Interviewer: The target is BTB/POZ and MATH domain-containing protein 2-like from Setaria, possibly just one domain: MEPEFEVKVPPSDLLDNLGKLIEGKKGADATFKVRDELFPAHKIVLAMRSPVFEAEFYGPVAKDMKQYFTIEDMQPDVFRAVLCFIYTDSMPSLEEFDASDIKEMVRHLLVAADRYAMERLKLICEDILCKSVSVEDVATSQALADMHHCHNLMKMFSSQRSQGSVLPSNLQHQAEHSPHRNIEKSAVQKSE

The starting nanobody is: QVQLQESGGGLVQAGGSLRLSCAVSGSVFDDEQYDWYRQAPGKQRELVASLLIETVTIYADSVKGRFTITRDNAKNTVYLQMNSLKPEDTAVYYCHARLSLDIRKLRYDQYWGQGTQVTVSS

Backbone model:
């Protein structure tokens, strides 16, 4: 122990210990099946971090002692990223992926964040996408923003149009033909 | 590097039993998830049994009550006891391991055995 002028207090370990909890599976009381992969998890931790999981596990219609809960229409690595954020409050490492794969992952993760009413994660995904827009991505990003009510992405595209366009003219024409939200909304996810 | 080797497959009459073994070599056997999958001809691979932690097991509905997954730490071996076998259990059975991983990494280390054939005749 090398004391100096004052006591050295290490950084908080709360988030590190939560990360270890999901890694070690101790106390897991829920298991998710995503395609052919299983993910043990903790109902109370999920509920603390998502109103959708709170309603699922502790709401008035919560029931059935199932062996596992099936997650549909999601890739396993996207669900793993959701768990990473729930337990560590951080994005997973994306350093091993190229820029195209990162954008695709972040788009899927934004959809997952919207599905589980995880507003902070959704805003993080929006910020990443705003900083990385390219010509190839504009139509996709606009459709995503419309479908999932990503207000910051929508503002960015509106601002660029108003300023006499930073985008090529064909992208402005594509923005006019962005898909309508003709209503594939899943049922009410939260009270907002 | 972890290596998984299945054994114990073969031909068996309906109603019979088999015990599959999965020998784990190449690294320290730790608190990991071990699974058995199977794939019948022309079908998608499906999860059969999982040992999530020492005391928590999950089974496909089609095998529940008939199959049991266990682990022998002293032998570094995972077993699948298959009782009351039916012709629809005919498949190649694969051992699978998922090692404890940093939750902050999207890609986890996982390993597959080469598979062992189980054929249940009527």
């Amino acid at each position: 122990m090398e004391p100096e002028f004052e006591v050295k207090v290490p950084p908080s370990d709360l988030l590190d210990n939560l990360g270890k909890l999901i890694e070690g599976k101790k106390g897991a009381d829920a298991t998710f099946k995503v395609r052919d992969e299983l993910f043990p998890a903790h109902k109370i931790v999920l509920a603390m971090r998502s109103p959708v999981f709170e309603a699922e596990f502790y709401g008035p219609v919560a029931k059935d002692m199932k062996q596992y809960f099936t997650i549909e229409d999601m890739q396993p690595d996207v669900f793993r990223a959701v768990l990473c954020f729930i337990y560590t409050d951080s994005m997973p490492s994306l350093e091993e992926f190229d820029a195209s794969d990162i954008k695709e992952m972040v788009r899927h993760l934004l959809v997952a964040a919207d599905r589980y009413a995880m507003e902070r994660l959704k805003l993080i995904c929006e910020d990443i996408l705003c900083k990385s827009v390219s010509v190839e991505d504009v139509a996709t990003s606009q459709a995503l923003a419309d479908m999932h009510h990503c207000h910051n992405l929508m503002k960015m595209f509106s601002s660029q149009r108003s300023q006499g366009s930073v985008l090529p003219s064909n992208l402005q024409h594509q923005a006019e033909h962005s898909p309508h939200r003709n209503i594939e909304k899943s049922a009410v996810q939260k009270s907002e | 590097q972890v290596q998984l080797q299945e054994s114990g497959g073969g031909l068996v009459q309906a109603g019979g039993s088999l015990r599959l073994s999965c020998a784990v070599s190449g690294s320290v056997f730790d608190d990991e998830q071990y699974d058995w999958y199977r794939q019948a001809p022309g079908k998608q691979r499906e999860l059969v049994a999982s040992l999530l932690i020492e005391t928590v097991t999950i089974y496909a509905d089609s095998v529940k009550g008939r199959f049991t997954i266990t682990r022998d730490n002293a032998k570094n071996t995972v077993y699948l006891q298959m009782n009351s076998l039916k012709p629809e259990d005919t498949a190649v059975y694969y051992c699978h391991a998922r090692l404890s991983l940093d939750i902050r990494k999207l890609r986890y280390d996982q390993y597959w055995g080469q598979g062992t054939q189980v054929t249940v005749s009527s």

How does it sit?

Designer: Numbering each chain sequentially, its framework and CDR2 lie against the target's strands around Leu38. CDR3 reaches the target's helices, with Ile103 against Ile22 and Cys84. The binder's Arg98 and Arg104 form salt bridges with the target's Glu37 and Asp16, respectively. All structures and outcomes here are computed predictions, untested by experiment.

Interviewer: Is binding gained or reduced with I53D/I58V?

Designer: Gained, in the prediction. In CDR2, position 53 gives up its packing on the target's Lys25, while the smaller Val58 still covers the target's Leu38, Gln67 and Tyr68. The binder's Asp31 gains a backbone hydrogen bond to Lys25. Neither substitution can take sole credit, and both enter the template, the best design so far.

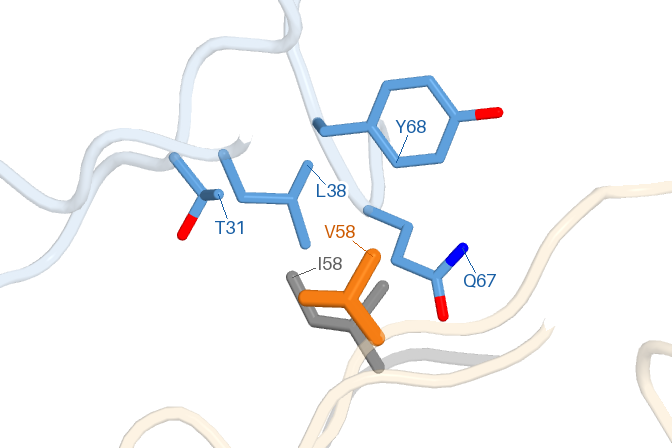
I58V beside the target's Leu38, Gln67 and Tyr68, with the old side chain gray, the new one orange and target residues blue. The close-ups each come from a single predicted structure, whose polar contacts are dashed; only those that persist from model to model count as bonds in the text.

Interviewer: Would one expect L52M/R98P to bind less well than the template?

Designer: Yes, weaker binding is expected. Met52 keeps the target's Leu38 and Pro40 but loses Thr31 and Lys25. In CDR3, Pro98 cannot replace arginine's salt bridge to the target's Glu37 or its hydrogen bond to the Leu38 backbone. Either substitution could be responsible.

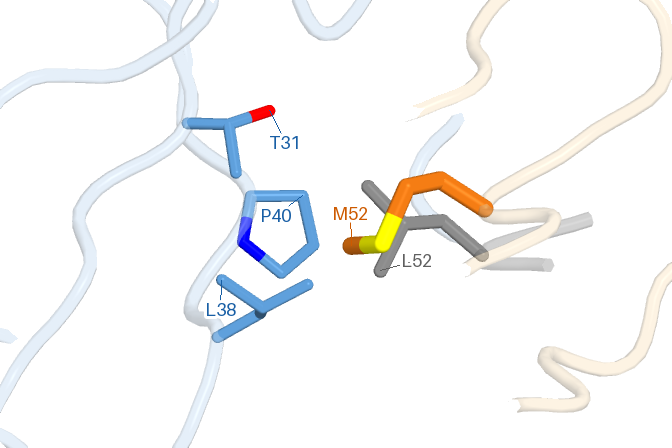
L52M beside the target's Thr31, Leu38 and Pro40.

Interviewer: Is R98F bad news for binding?

Designer: Yes, the prediction is worse. Phenylalanine loses both of those polar links and finds no lasting contact. This edge of the target's strands seems to need a charged hydrogen-bond donor, which the ring cannot supply.

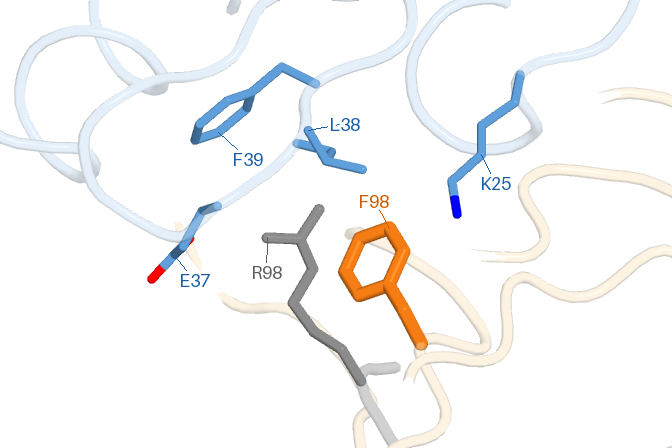
R98F near the target's Glu37, Leu38 and Phe39.

Interviewer: Does R107Y/Y108F gain or lose binding?

Designer: Predicted binding is reduced. In CDR3, Tyr107 keeps contact with the target's Glu96 but loses the Asp77 salt bridge and Phe97 packing. Phe108 still rests on the target's Arg80, without the hydrogen bond or the contact with Phe39. Both lose a polar link, so the cost may be shared.

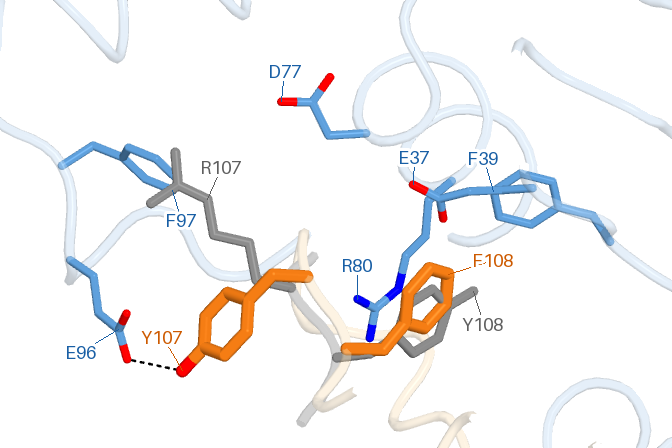
R107Y/Y108F near the target's Phe39, Asp77, Arg80 and Glu96.

Interviewer: Would you anticipate weaker binding from R98W/K105D?

Designer: Yes, far weaker in the prediction. The substitutions remove the arginine that pairs with the target's Glu37 and reverse the charge at CDR3 position 105, whose backbone bonds to the target's Arg80 in the template. The binder has no reliable modelled placement, so its new contacts are unknown.

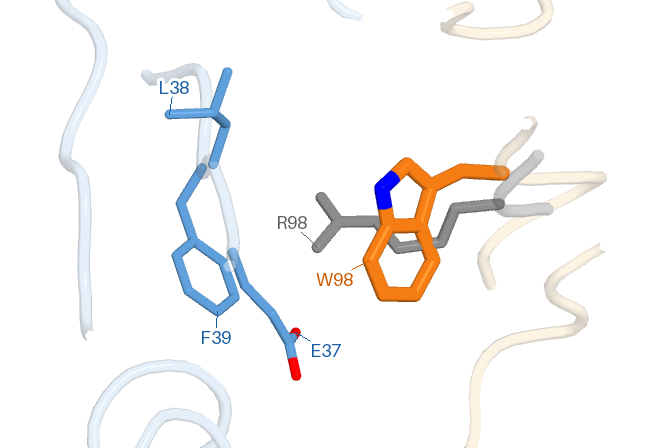
R98W with the target's Glu37, Leu38 and Phe39.

Interviewer: Does R107G/Y108H spell trouble?

Designer: Yes, predicted binding falls sharply. Gly107 only grazes the target's Asp77 and Arg80, with no side chain for a salt bridge or packing. His108 stays against Arg80 but loses that hydrogen bond and the target's Phe39. Glycine may also loosen the loop.

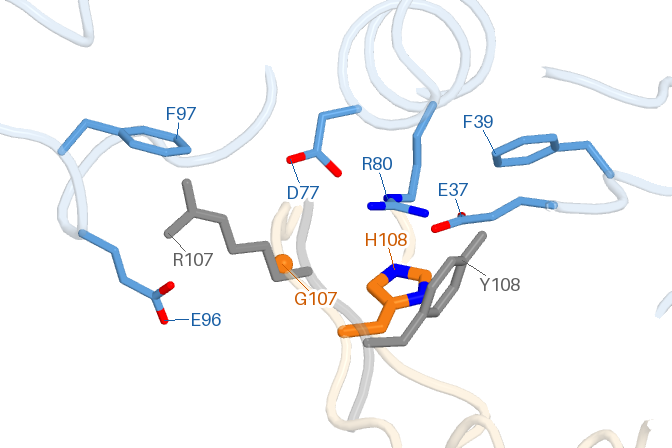
R107G/Y108H near the target's Phe39, Asp77, Arg80 and Phe97.

Interviewer: Is binding gained or reduced with K105E?

Designer: Greatly reduced, as modelled. The backbone hydrogen bond to the target's Arg80 survives, so that contact doesn't explain it. The target's nearby loop carries Glu95 and Glu96, and I infer that they repel an acid here. That would also fit the design containing Asp105.

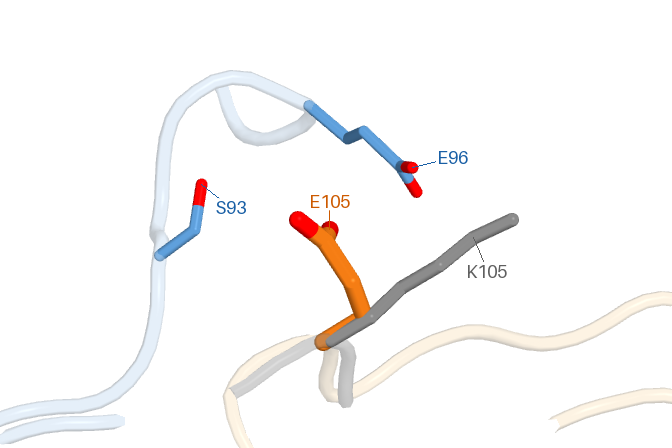
K105E near the target's Ser93 and Glu96.

Interviewer: Would one expect R107Y alone to weaken binding?

Designer: Yes, much weaker binding is expected. Tyrosine preserves the packing on the target's Glu96 and Phe97 but loses the Asp77 salt bridge, suggesting that charge matters. The drop is larger than with Y108F alongside, which the contacts don't explain.

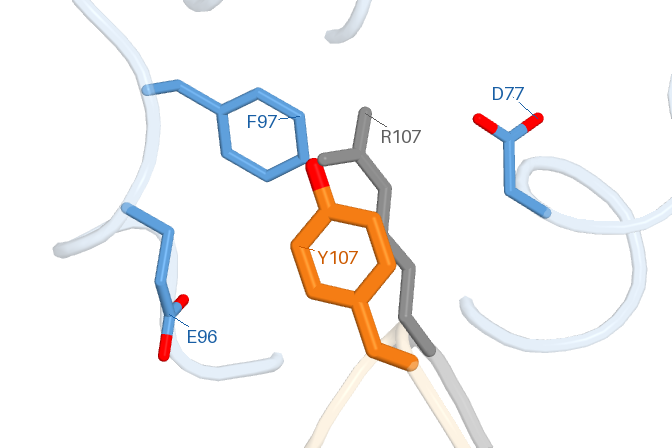
R107Y beside the target's Asp77, Glu96 and Phe97.

Interviewer: Is Y59W bad news?

Designer: Yes, very bad news for predicted binding. This CDR2 position loses its backbone hydrogen bond to the target's Gln67, and the binder's Val58 loses Gln67 too. Tryptophan has the same backbone atoms, so its larger ring probably shifts the segment out of position.

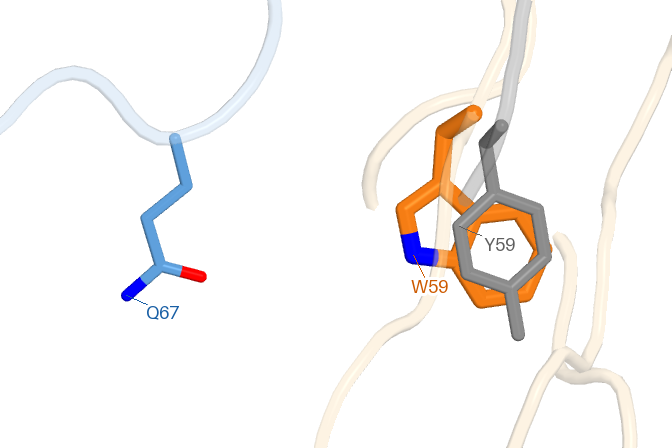
Y59W near the target's Gln67.

Interviewer: Does S100D gain or lose binding?

Designer: It gains, in the prediction. In CDR3, Ser100 only brushes the target's Arg80, whereas Asp100 forms a salt bridge with the target's Lys25. An acid plausibly suits the space near these two basic residues, even though backbone hydrogen bonds from the binder's Asp31 and Asp102 disappear. S100D joins the template.

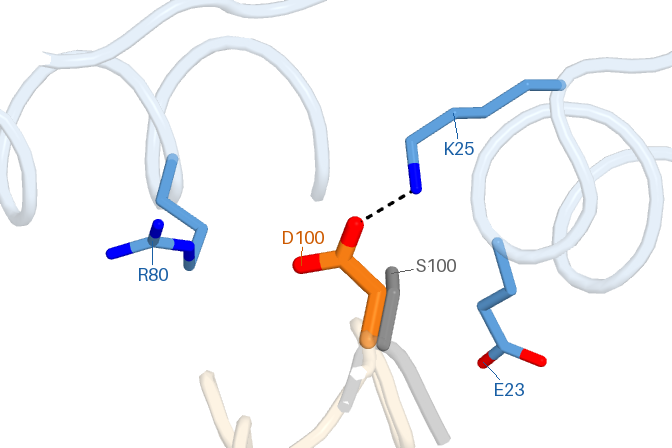
S100D near the target's Glu23, Lys25 and Arg80.

Interviewer: Would you anticipate weaker binding from I103N/K105R?

Designer: Yes, the prediction is far weaker. Asn103 adds hydrogen bonds to the target's Gly19 and Glu23 but leaves Ile22 and Cys84. Arg105 pairs with the target's Glu96 in place of lysine's partner, Glu95, and the binder's Arg104 loses its bridge to Asp16. Lost hydrophobic packing is a plausible cause, though the substitutions aren't separated.

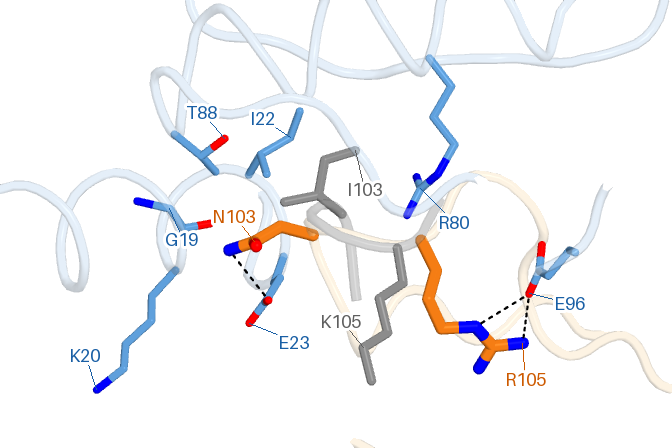
I103N/K105R near the target's Gly19, Ile22, Glu23 and Glu96.

Interviewer: Is D100S/D102G bad for binding?

Designer: Yes, predicted binding drops steeply. Ser100 trades the salt bridge with the target's Lys25 for a hydrogen bond to Arg80. Gly102 removes a like charge near the target's Glu23 and bonds to Arg80 through its backbone. That relief apparently cannot offset the lost bridge, and glycine's flexibility may add a cost.

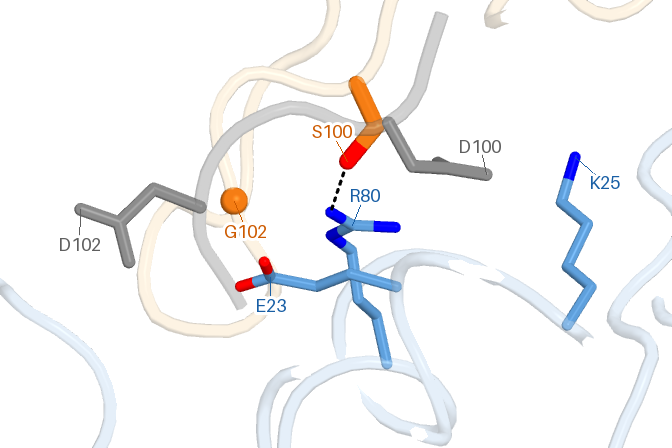
D100S/D102G near the target's Glu23, Lys25 and Arg80.

Interviewer: Is binding gained or reduced with L101K?

Designer: Neither; predicted binding is about the same, so the template stays. Leucine and lysine both just skim the target's Glu23, and no salt bridge forms with it. This CDR3 side chain seems peripheral to the interface.

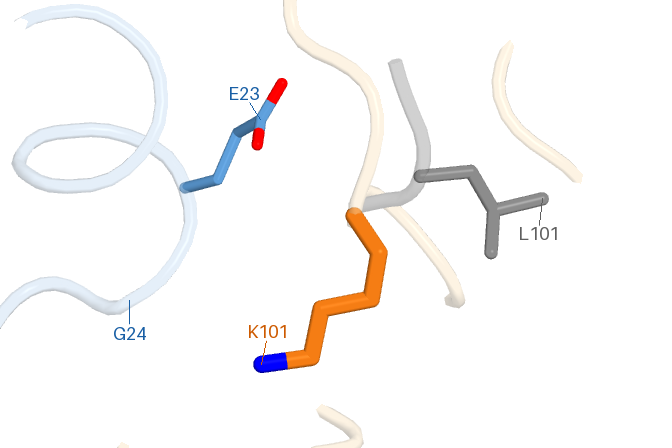
L101K near the target's Glu23 and Gly24.

Interviewer: Would one expect I103L to bind less well?

Designer: Yes, weaker binding is expected. Leucine keeps the target's Ile22 and Cys84, but its packing moves from Gly19 and Glu23 toward Arg80, Leu83 and Tyr87. The binder's Arg98 also loses its bridge to Glu37. Both side chains are hydrophobic, so isoleucine's branching probably seats the loop better.

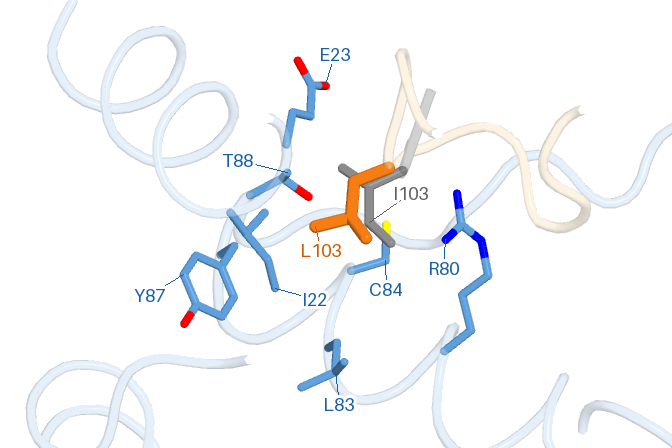
I103L among the target's Ile22, Leu83, Cys84 and Tyr87.

Interviewer: Does I103L/R104K spell trouble?

Designer: Yes, the predicted loss is large. Leu103 again moves toward the target's Tyr87. Lys104 keeps the backbone pairing with the target's Ser93 and the packing on Thr88, but loses the Asp16 salt bridge. This fares worse than I103L alone, suggesting that arginine's reach and broad charged tip matter.

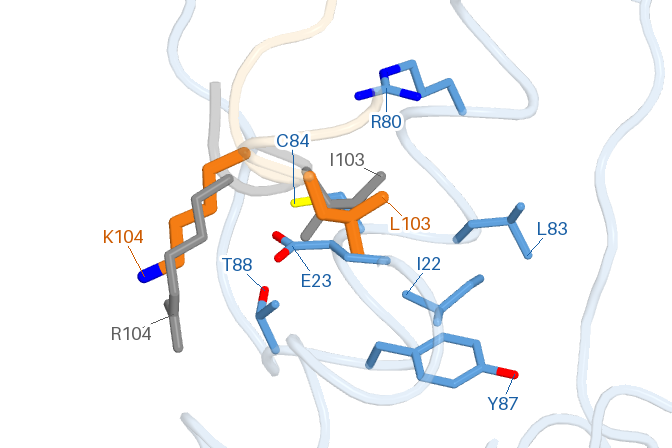
I103L/R104K near the target's Ile22, Cys84, Tyr87 and Thr88.

Interviewer: Does L52W/D102E gain or lose binding?

Designer: It loses heavily, as modelled. Trp52 keeps the target's Pro40 and touches Lys25, but leaves Thr31 and Leu38. Glu102 makes a backbone hydrogen bond to the target's Arg80, while the binder's Asp100 loses its bridge to Lys25. Tryptophan may be too bulky for the strand surface, but either substitution could contribute.

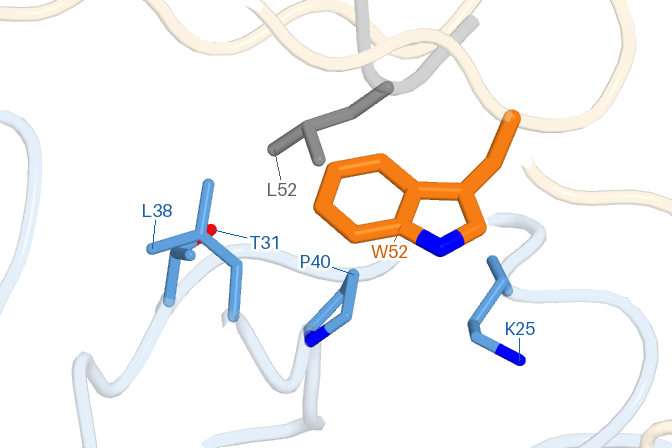
L52W beside the target's Lys25, Thr31, Leu38 and Pro40.

Interviewer: Which design comes out best overall?

Designer: The one carrying I53D/I58V/S100D, with a confidently modelled interface and far better predicted binding than the start: QVQLQESGGGLVQAGGSLRLSCAVSGSVFDDEQYDWYRQAPGKQRELVASLLDETVTVYADSVKGRFTITRDNAKNTVYLQMNSLKPEDTAVYYCHARLDLDIRKLRYDQYWGQGTQVTVSS

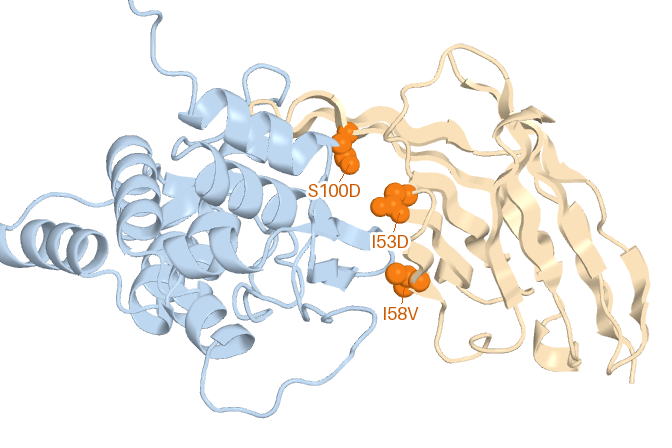
The final complex, with the target pale blue, the binder pale orange and side chains that differ from the start as orange spheres.

Interviewer: What does this target want from a binder?

Designer: On the target's strands, the predictions favor modest hydrophobic side chains, the binder's Leu52 and Val58, over Leu38, with Tyr59 holding its backbone to the target's Gln67. Between the helices they favor the binder's Ile103, over even leucine.

They also favor matched charges in CDR3: Arg98 for the target's Glu37, Asp100 for Lys25, Arg104 for Asp16 and Lys105 for Glu95. The binder's Arg107 and Tyr108 seem worth keeping, although Arg107 has no steady contact in the final model. Position 101 tolerates lysine.

They disfavor aromatics replacing the binder's Arg98 or Arg107, an acid at 105 and tryptophan at 59. With less certainty, since these come only in pairs, they also disfavor tryptophan at 52, asparagine at 103 and glycine at 102 or 107.